# Nanobody substitutions against a Pontibacter KTSC domain-containing protein

The target, a KTSC domain-containing protein from Pontibacter: MNLNQFNRQPLEQRTDLILRHGTYLAVRYRSQYVIRLYHFNSFFAEVWFEPRRDRFVLARSLCNHTGLHPYLDQVNISDILQQ

The starting nanobody and initial parent, numbered sequentially: QWQLVESGGGLVQAGGSLRLSCTASGFTVSNNDMGWYRQTAGNEREWVAFIAFNGVTGYADSVKGRFTISRDNAKNTVYLQMNSLKPEDTAVYYCATEATSRGRRARLKYYWGQGTPVTVSS

All structures and binding outcomes here are computed, not measured.

## T100→D/A106→G/L108→F

What does T100→D/A106→G/L108→F do to the strength of the complex?

Prediction: Weakens it. In the parent's CDR3, A106 touches target L19 and L108 rests against target F49 and F56, while T100 has no steady partner. The variant cannot be placed reliably, and no single substitution can be blamed.

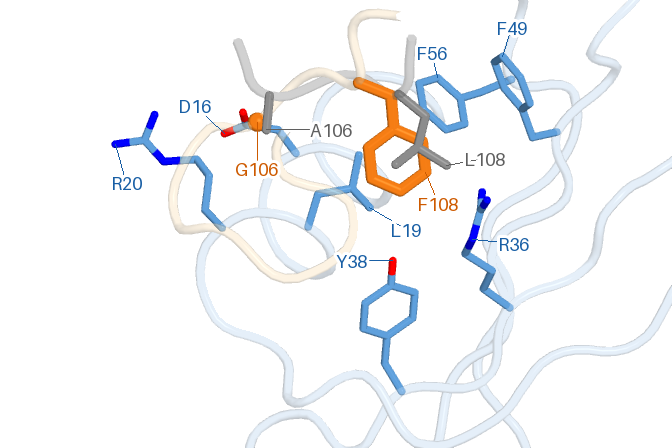
L108→F and A106→G, with old side chains gray, new ones orange, and target residues including L19, F49 and F56 blue. These views use one predicted model apiece and draw its polar contacts as dashes; a bond that most other predictions lack is treated as absent in the text.

## D33→Y/F53→W/A106→H

After D33→Y/F53→W/A106→H, does the nanobody bind more or less avidly?

Prediction: Less avidly, it seems. The parent's D33 (CDR1) hydrogen-bonds to target Y24 and forms a salt bridge with target R36; F53 (CDR2) also meets Y24. All three replacements are larger, so crowding is plausible, but the variant's position is uncertain.

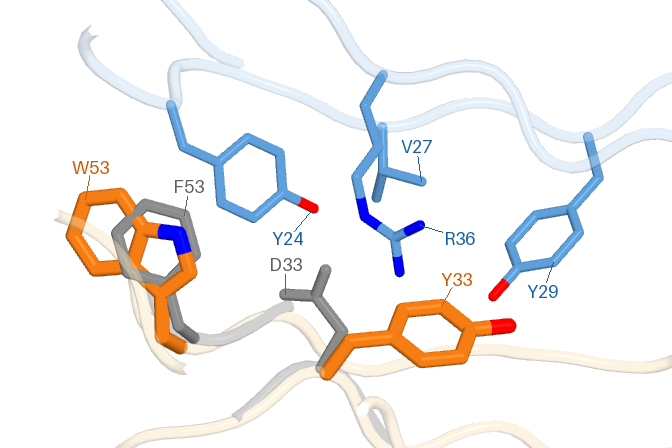
D33→Y and F53→W overlaid on the parent's pose, near target Y24 and R36.

## F50→M/F53→M/R105→Y

Is the interaction likely to be reinforced by F50→M/F53→M/R105→Y?

Prediction: No, likely left as is. In CDR2, M50 keeps target Y29 but loses V27, and M53 still touches target Y24. In CDR3, Y105 keeps target D16 but loses E12. Methionine appears to be a passable nonpolar stand-in for both rings, but the parent stays.

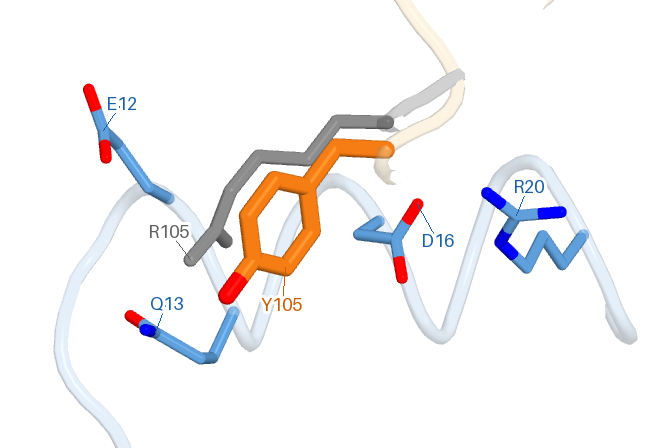
R105→Y beside target E12 and D16.

## F53→Y/N54→D/L108→Y

Should F53→Y/N54→D/L108→Y be considered a gain-of-binding variant?

Prediction: No, it loses binding. The parent's N54 (CDR2) only grazes target L25 and Q74. A charge there, a hydroxyl near target Y24, or extra bulk against target F49 and F56 could each be responsible; no dependable binding position emerges to distinguish them.

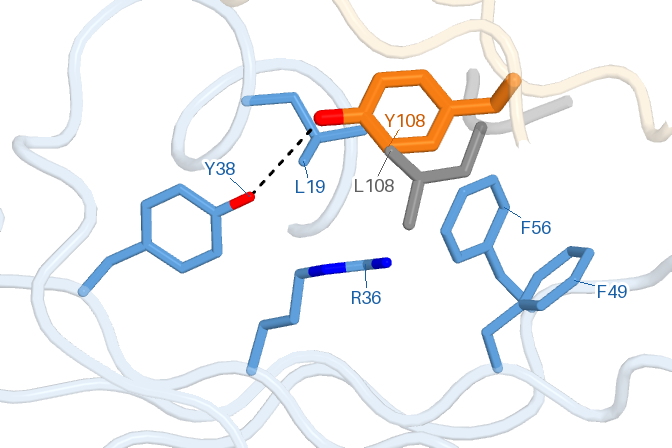
L108→Y near target R36, F49 and F56.

## D33→Y/A106→Y/R107→I

Would you expect D33→Y/A106→Y/R107→I to destabilise the complex?

Prediction: Yes, it is likely destabilised. The binder gives up an acid facing target R36 and puts a large ring where alanine met target L19. Its R107 (CDR3) had only brushed target L19 and F56. The new contacts are unresolved.

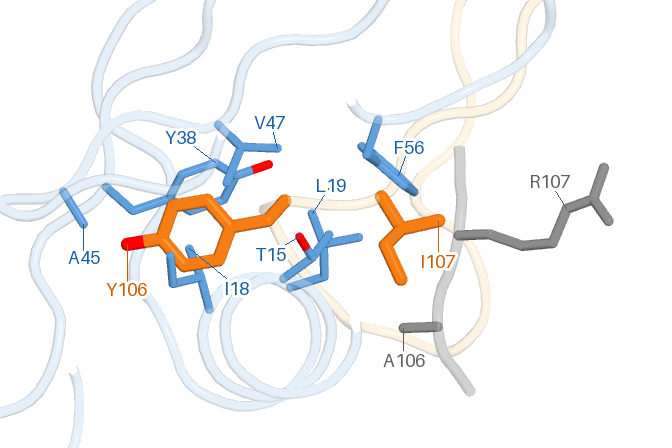
A106→Y and R107→I overlaid on the parent's pose, near target T15, L19 and F56.

## D33→Y/E98→D/G103→S

Briefly: D33→Y/E98→D/G103→S and binding?

Prediction: Impairs it. The parent's D33 and E98 (CDR3) both pair with target R36, while G103 makes a backbone hydrogen bond to target R20. Removing one acid, shortening the other or restricting the loop might explain why the variant finds no clear position.

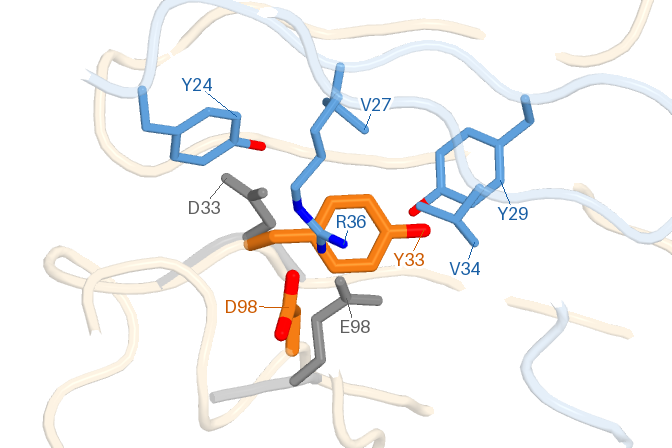
D33→Y and E98→D overlaid on the parent's pose, near target Y24 and R36.

## D33→K

What does D33→K do to the strength of the complex?

Prediction: Weakens it. Lysine brings a positive charge where aspartate bonded to target Y24 and the positive R36. Repulsion is a reasonable inference, although the modelled arrangement is unreliable.

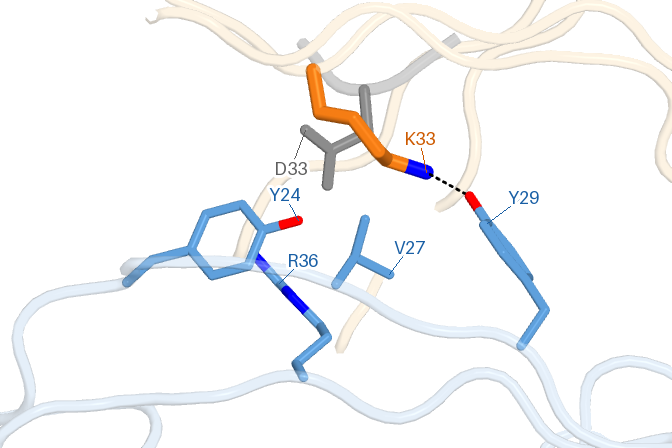
D33→K beside target Y24 and R36.

## E98→F

After E98→F, does the nanobody bind more or less avidly?

Prediction: Apparently neither; binding looks unchanged. The salt bridge to target R36 goes, but F98 lies against target V34 and R36 and makes a backbone hydrogen bond to the latter. These contacts seem to offset the lost charge. The substitution is not kept.

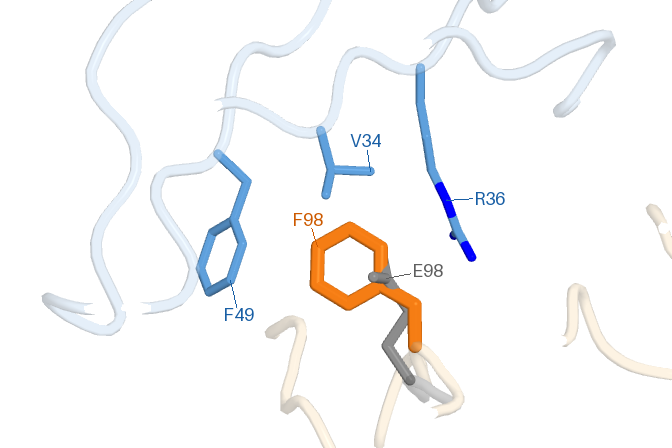
E98→F beside target V34, R36 and F49.

## F53→L/V56→I/R105→H

Is the interaction likely to be reinforced by F53→L/V56→I/R105→H?

Prediction: No, likely undermined. In the parent, F53 meets target Y24, V56 (CDR2) meets target Q74, and R105 lies along target E12 and D16. Losing arginine's charge beside those acids may matter, but without a trustworthy structure the cause stays open.

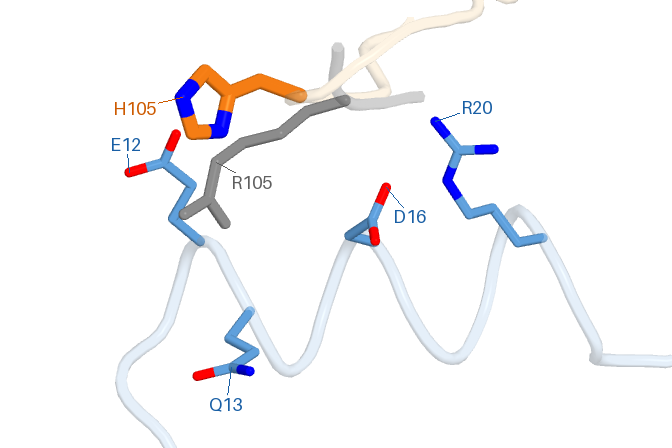
R105→H beside target E12 and D16.

## D33→Y/E98→Q/R107→V

Should D33→Y/E98→Q/R107→V be considered a gain-of-binding variant?

Prediction: No, it loses binding. Both binder acids that paired with target R36 become neutral, and the lightly engaged R107 is shortened. Lost polar contacts may contribute, though the variant's own contacts cannot be established.

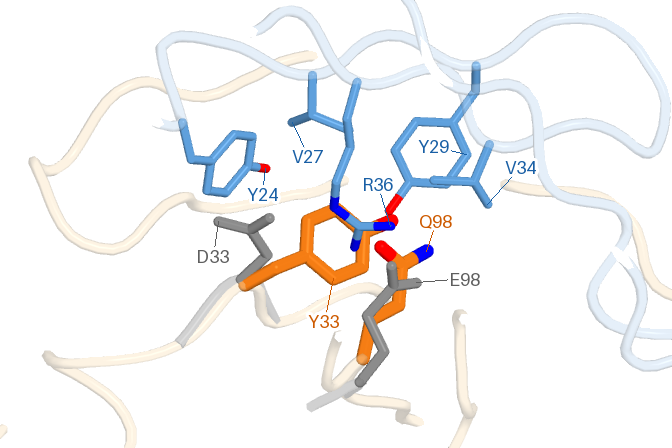
D33→Y and E98→Q overlaid on the parent's pose, near target Y24, V34 and R36.

## A106→S

Would you expect A106→S to destabilise the complex?

Prediction: No, stability likely stays the same. Serine only skims target L19, and the backbone hydrogen bond to target D16 disappears, as do nearby CDR3 contacts with target D16, R20 and F49. The contacts do not explain the neutral result. The parent is retained.

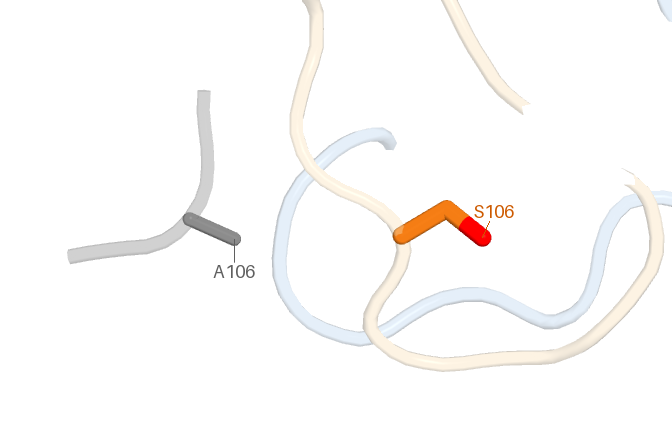
A106→S with the parent overlaid on the new pose and no target residue close enough to draw.

## D33→L

Briefly: D33→L and binding?

Prediction: Impairs it. Leucine is branched like aspartate, but its side chain can neither hydrogen-bond to target Y24 nor pair with target R36. The variant has no settled placement, suggesting that shape alone is insufficient here.

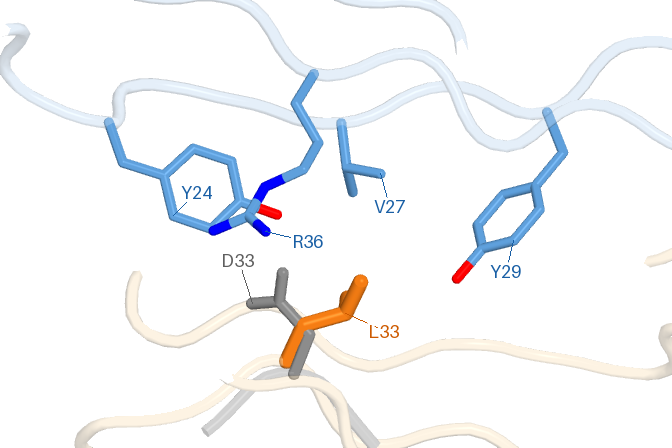
D33→L beside target Y24 and R36.

## R102→Y

What does R102→Y do to the strength of the complex?

Prediction: Strengthens it. R102 in CDR3 had no lasting contact, whereas tyrosine leans against target R20. In this loop, the added contact apparently outweighs a lost backbone hydrogen bond between binder R104 and target R20. This variant becomes the parent.

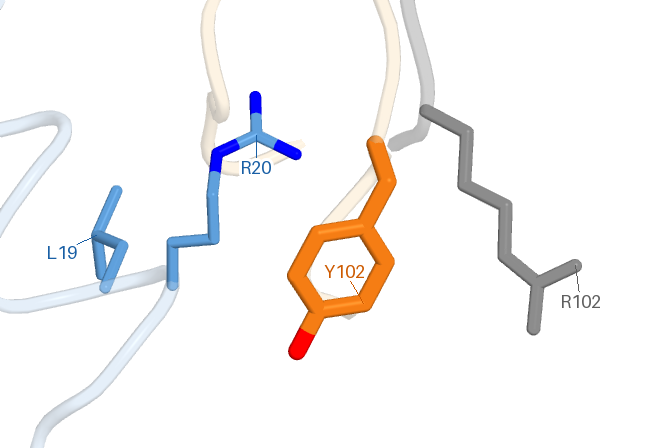
R102→Y beside target L19 and R20.

## L108→N

After L108→N, does the nanobody bind more or less avidly?

Prediction: Far less avidly, it seems. The parent's L108 nestles among target R36, F49 and F56. Polar asparagine probably suits this largely aromatic patch poorly, and no convincing complex emerges. Leucine stays.

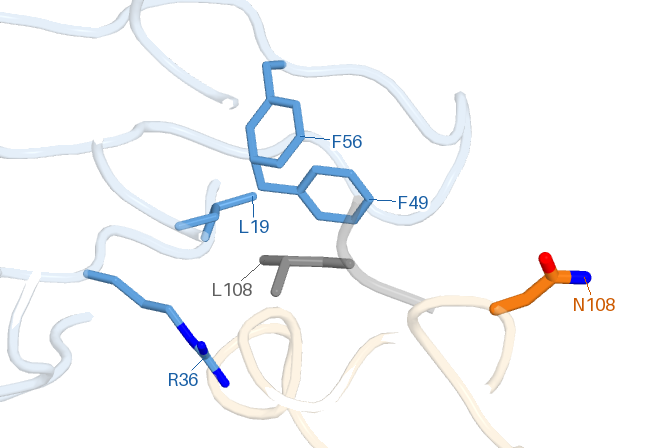
L108→N overlaid on the parent's pose, near target R36, F49 and F56.

## R105→W

Is the interaction likely to be reinforced by R105→W?

Prediction: No, likely severely undermined. In this parent, R105 touches target E12 and D16 and forms a salt bridge with E12. Bulky, neutral tryptophan cannot make that bridge, and its placement is uncertain. Since tyrosine was tolerated in an earlier combination, size or loop context may matter alongside charge.

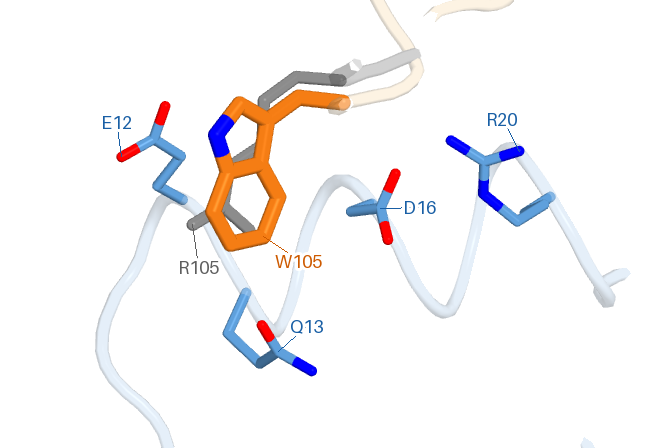
R105→W beside target E12 and D16.

## V56→N/E98→Y/S101→D

Should V56→N/E98→Y/S101→D be considered a gain-of-binding variant?

Prediction: Yes, it gains binding. N56 keeps the contact with target Q74 and adds a hydrogen bond to its backbone, which valine's side chain cannot make. Y98 trades a salt bridge for packing against target V34 and R36. Position 101 in CDR3 remains without a steady partner.

Elsewhere, binder T100 and Y102 gain contacts with target L19, while binder D33 loses its bridge to target R36 and CDR3 loses some contact with target E12 and R20. No one substitution can take the credit; all three carry forward.

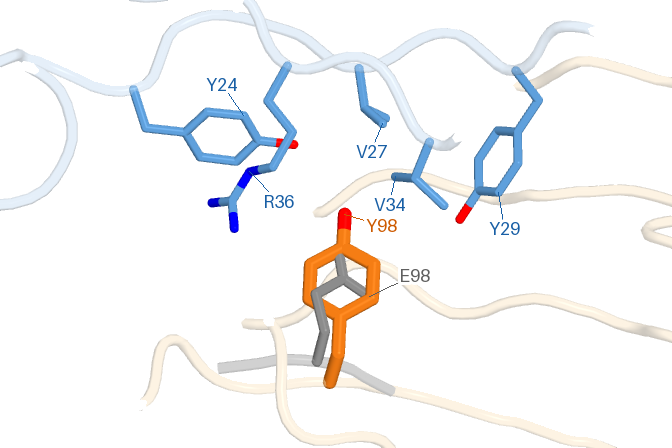
E98→Y near target V34 and R36.

## T100→V/Y102→R/A106→P

Would you expect T100→V/Y102→R/A106→P to destabilise the complex?

Prediction: No, it is likely stabilised. V100 preserves the contact with target L19. The restored R102, like tyrosine, touches target L19 and R20 and hydrogen-bonds to the L19 backbone. Where A106 only grazed the surface, P106 fits against target T15, L19 and F56, and may stiffen the loop.

Binder D33 regains its bridge to target R36, and new hydrogen bonds join binder Y98 to R36 and binder N54 to the target L25 backbone. The contributions cannot be separated, and this variant becomes the parent.

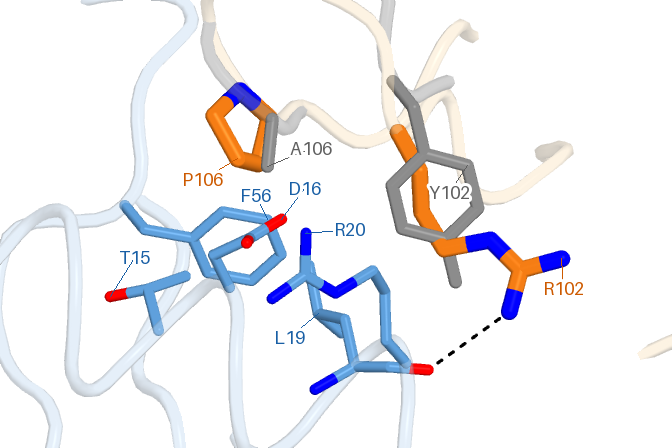
Y102→R and A106→P near target T15, L19, R20 and F56.

## L108→V

Briefly: L108→V and binding?

Prediction: Greatly impairs it. Valine keeps target F49 and F56 but exchanges target V34 and R36 for D54 and R55. Despite some new CDR3 contacts, binder N54 and N56 lose their hydrogen bonds to target L25 and Q74. The shorter side chain may shift how the whole nanobody sits. The parent stands.

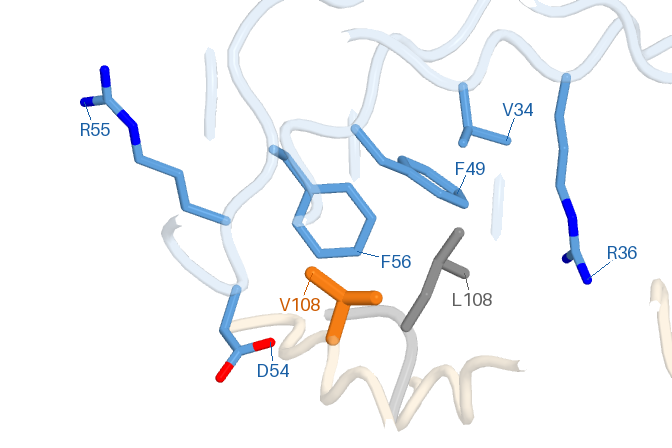
L108→V among target V34, R36, F49, D54, R55 and F56.

## The best design

The best design carries V56→N/E98→Y/T100→V/S101→D/A106→P and is predicted to bind far better than the start, with a confidently modelled interface.

Its sequence: QWQLVESGGGLVQAGGSLRLSCTASGFTVSNNDMGWYRQTAGNEREWVAFIAFNGNTGYADSVKGRFTISRDNAKNTVYLQMNSLKPEDTAVYYCATYAVDRGRRPRLKYYWGQGTPVTVSS

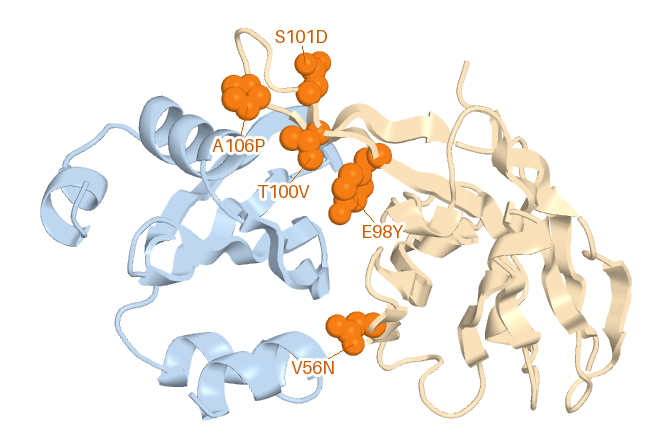
The whole final complex, with the target pale blue, the binder pale orange and side chains that differ from the start as orange spheres.

## What does this target want from a binder?

The predictions favor leucine at binder position 108, against target V34, R36, F49 and F56, and aspartate at 33, bonded to target Y24 and R36. Every variant that replaces either fares worse.

As parts of combinations, they also favor tyrosine at 98 against target V34 and R36, asparagine at 56 for hydrogen bonds to target Q74 and N76, and compact nonpolar residues at 100 and 106 around target L19. Either tyrosine or arginine at 102 can reach target R20, depending on the surrounding loop.

Unchanged residues complete the modelled interface. Binder W47, F50 and F53 cover target Y24, V27 and Y29, and binder Y110 meets target F49 and P51. Binder E44 and R107 form salt bridges with target R52 and D54, respectively.

The predictions argue against a shorter or polar residue at binder position 108, a positive or nonpolar one at 33, and tryptophan at 105, even though R105 has no steady contact in the final model.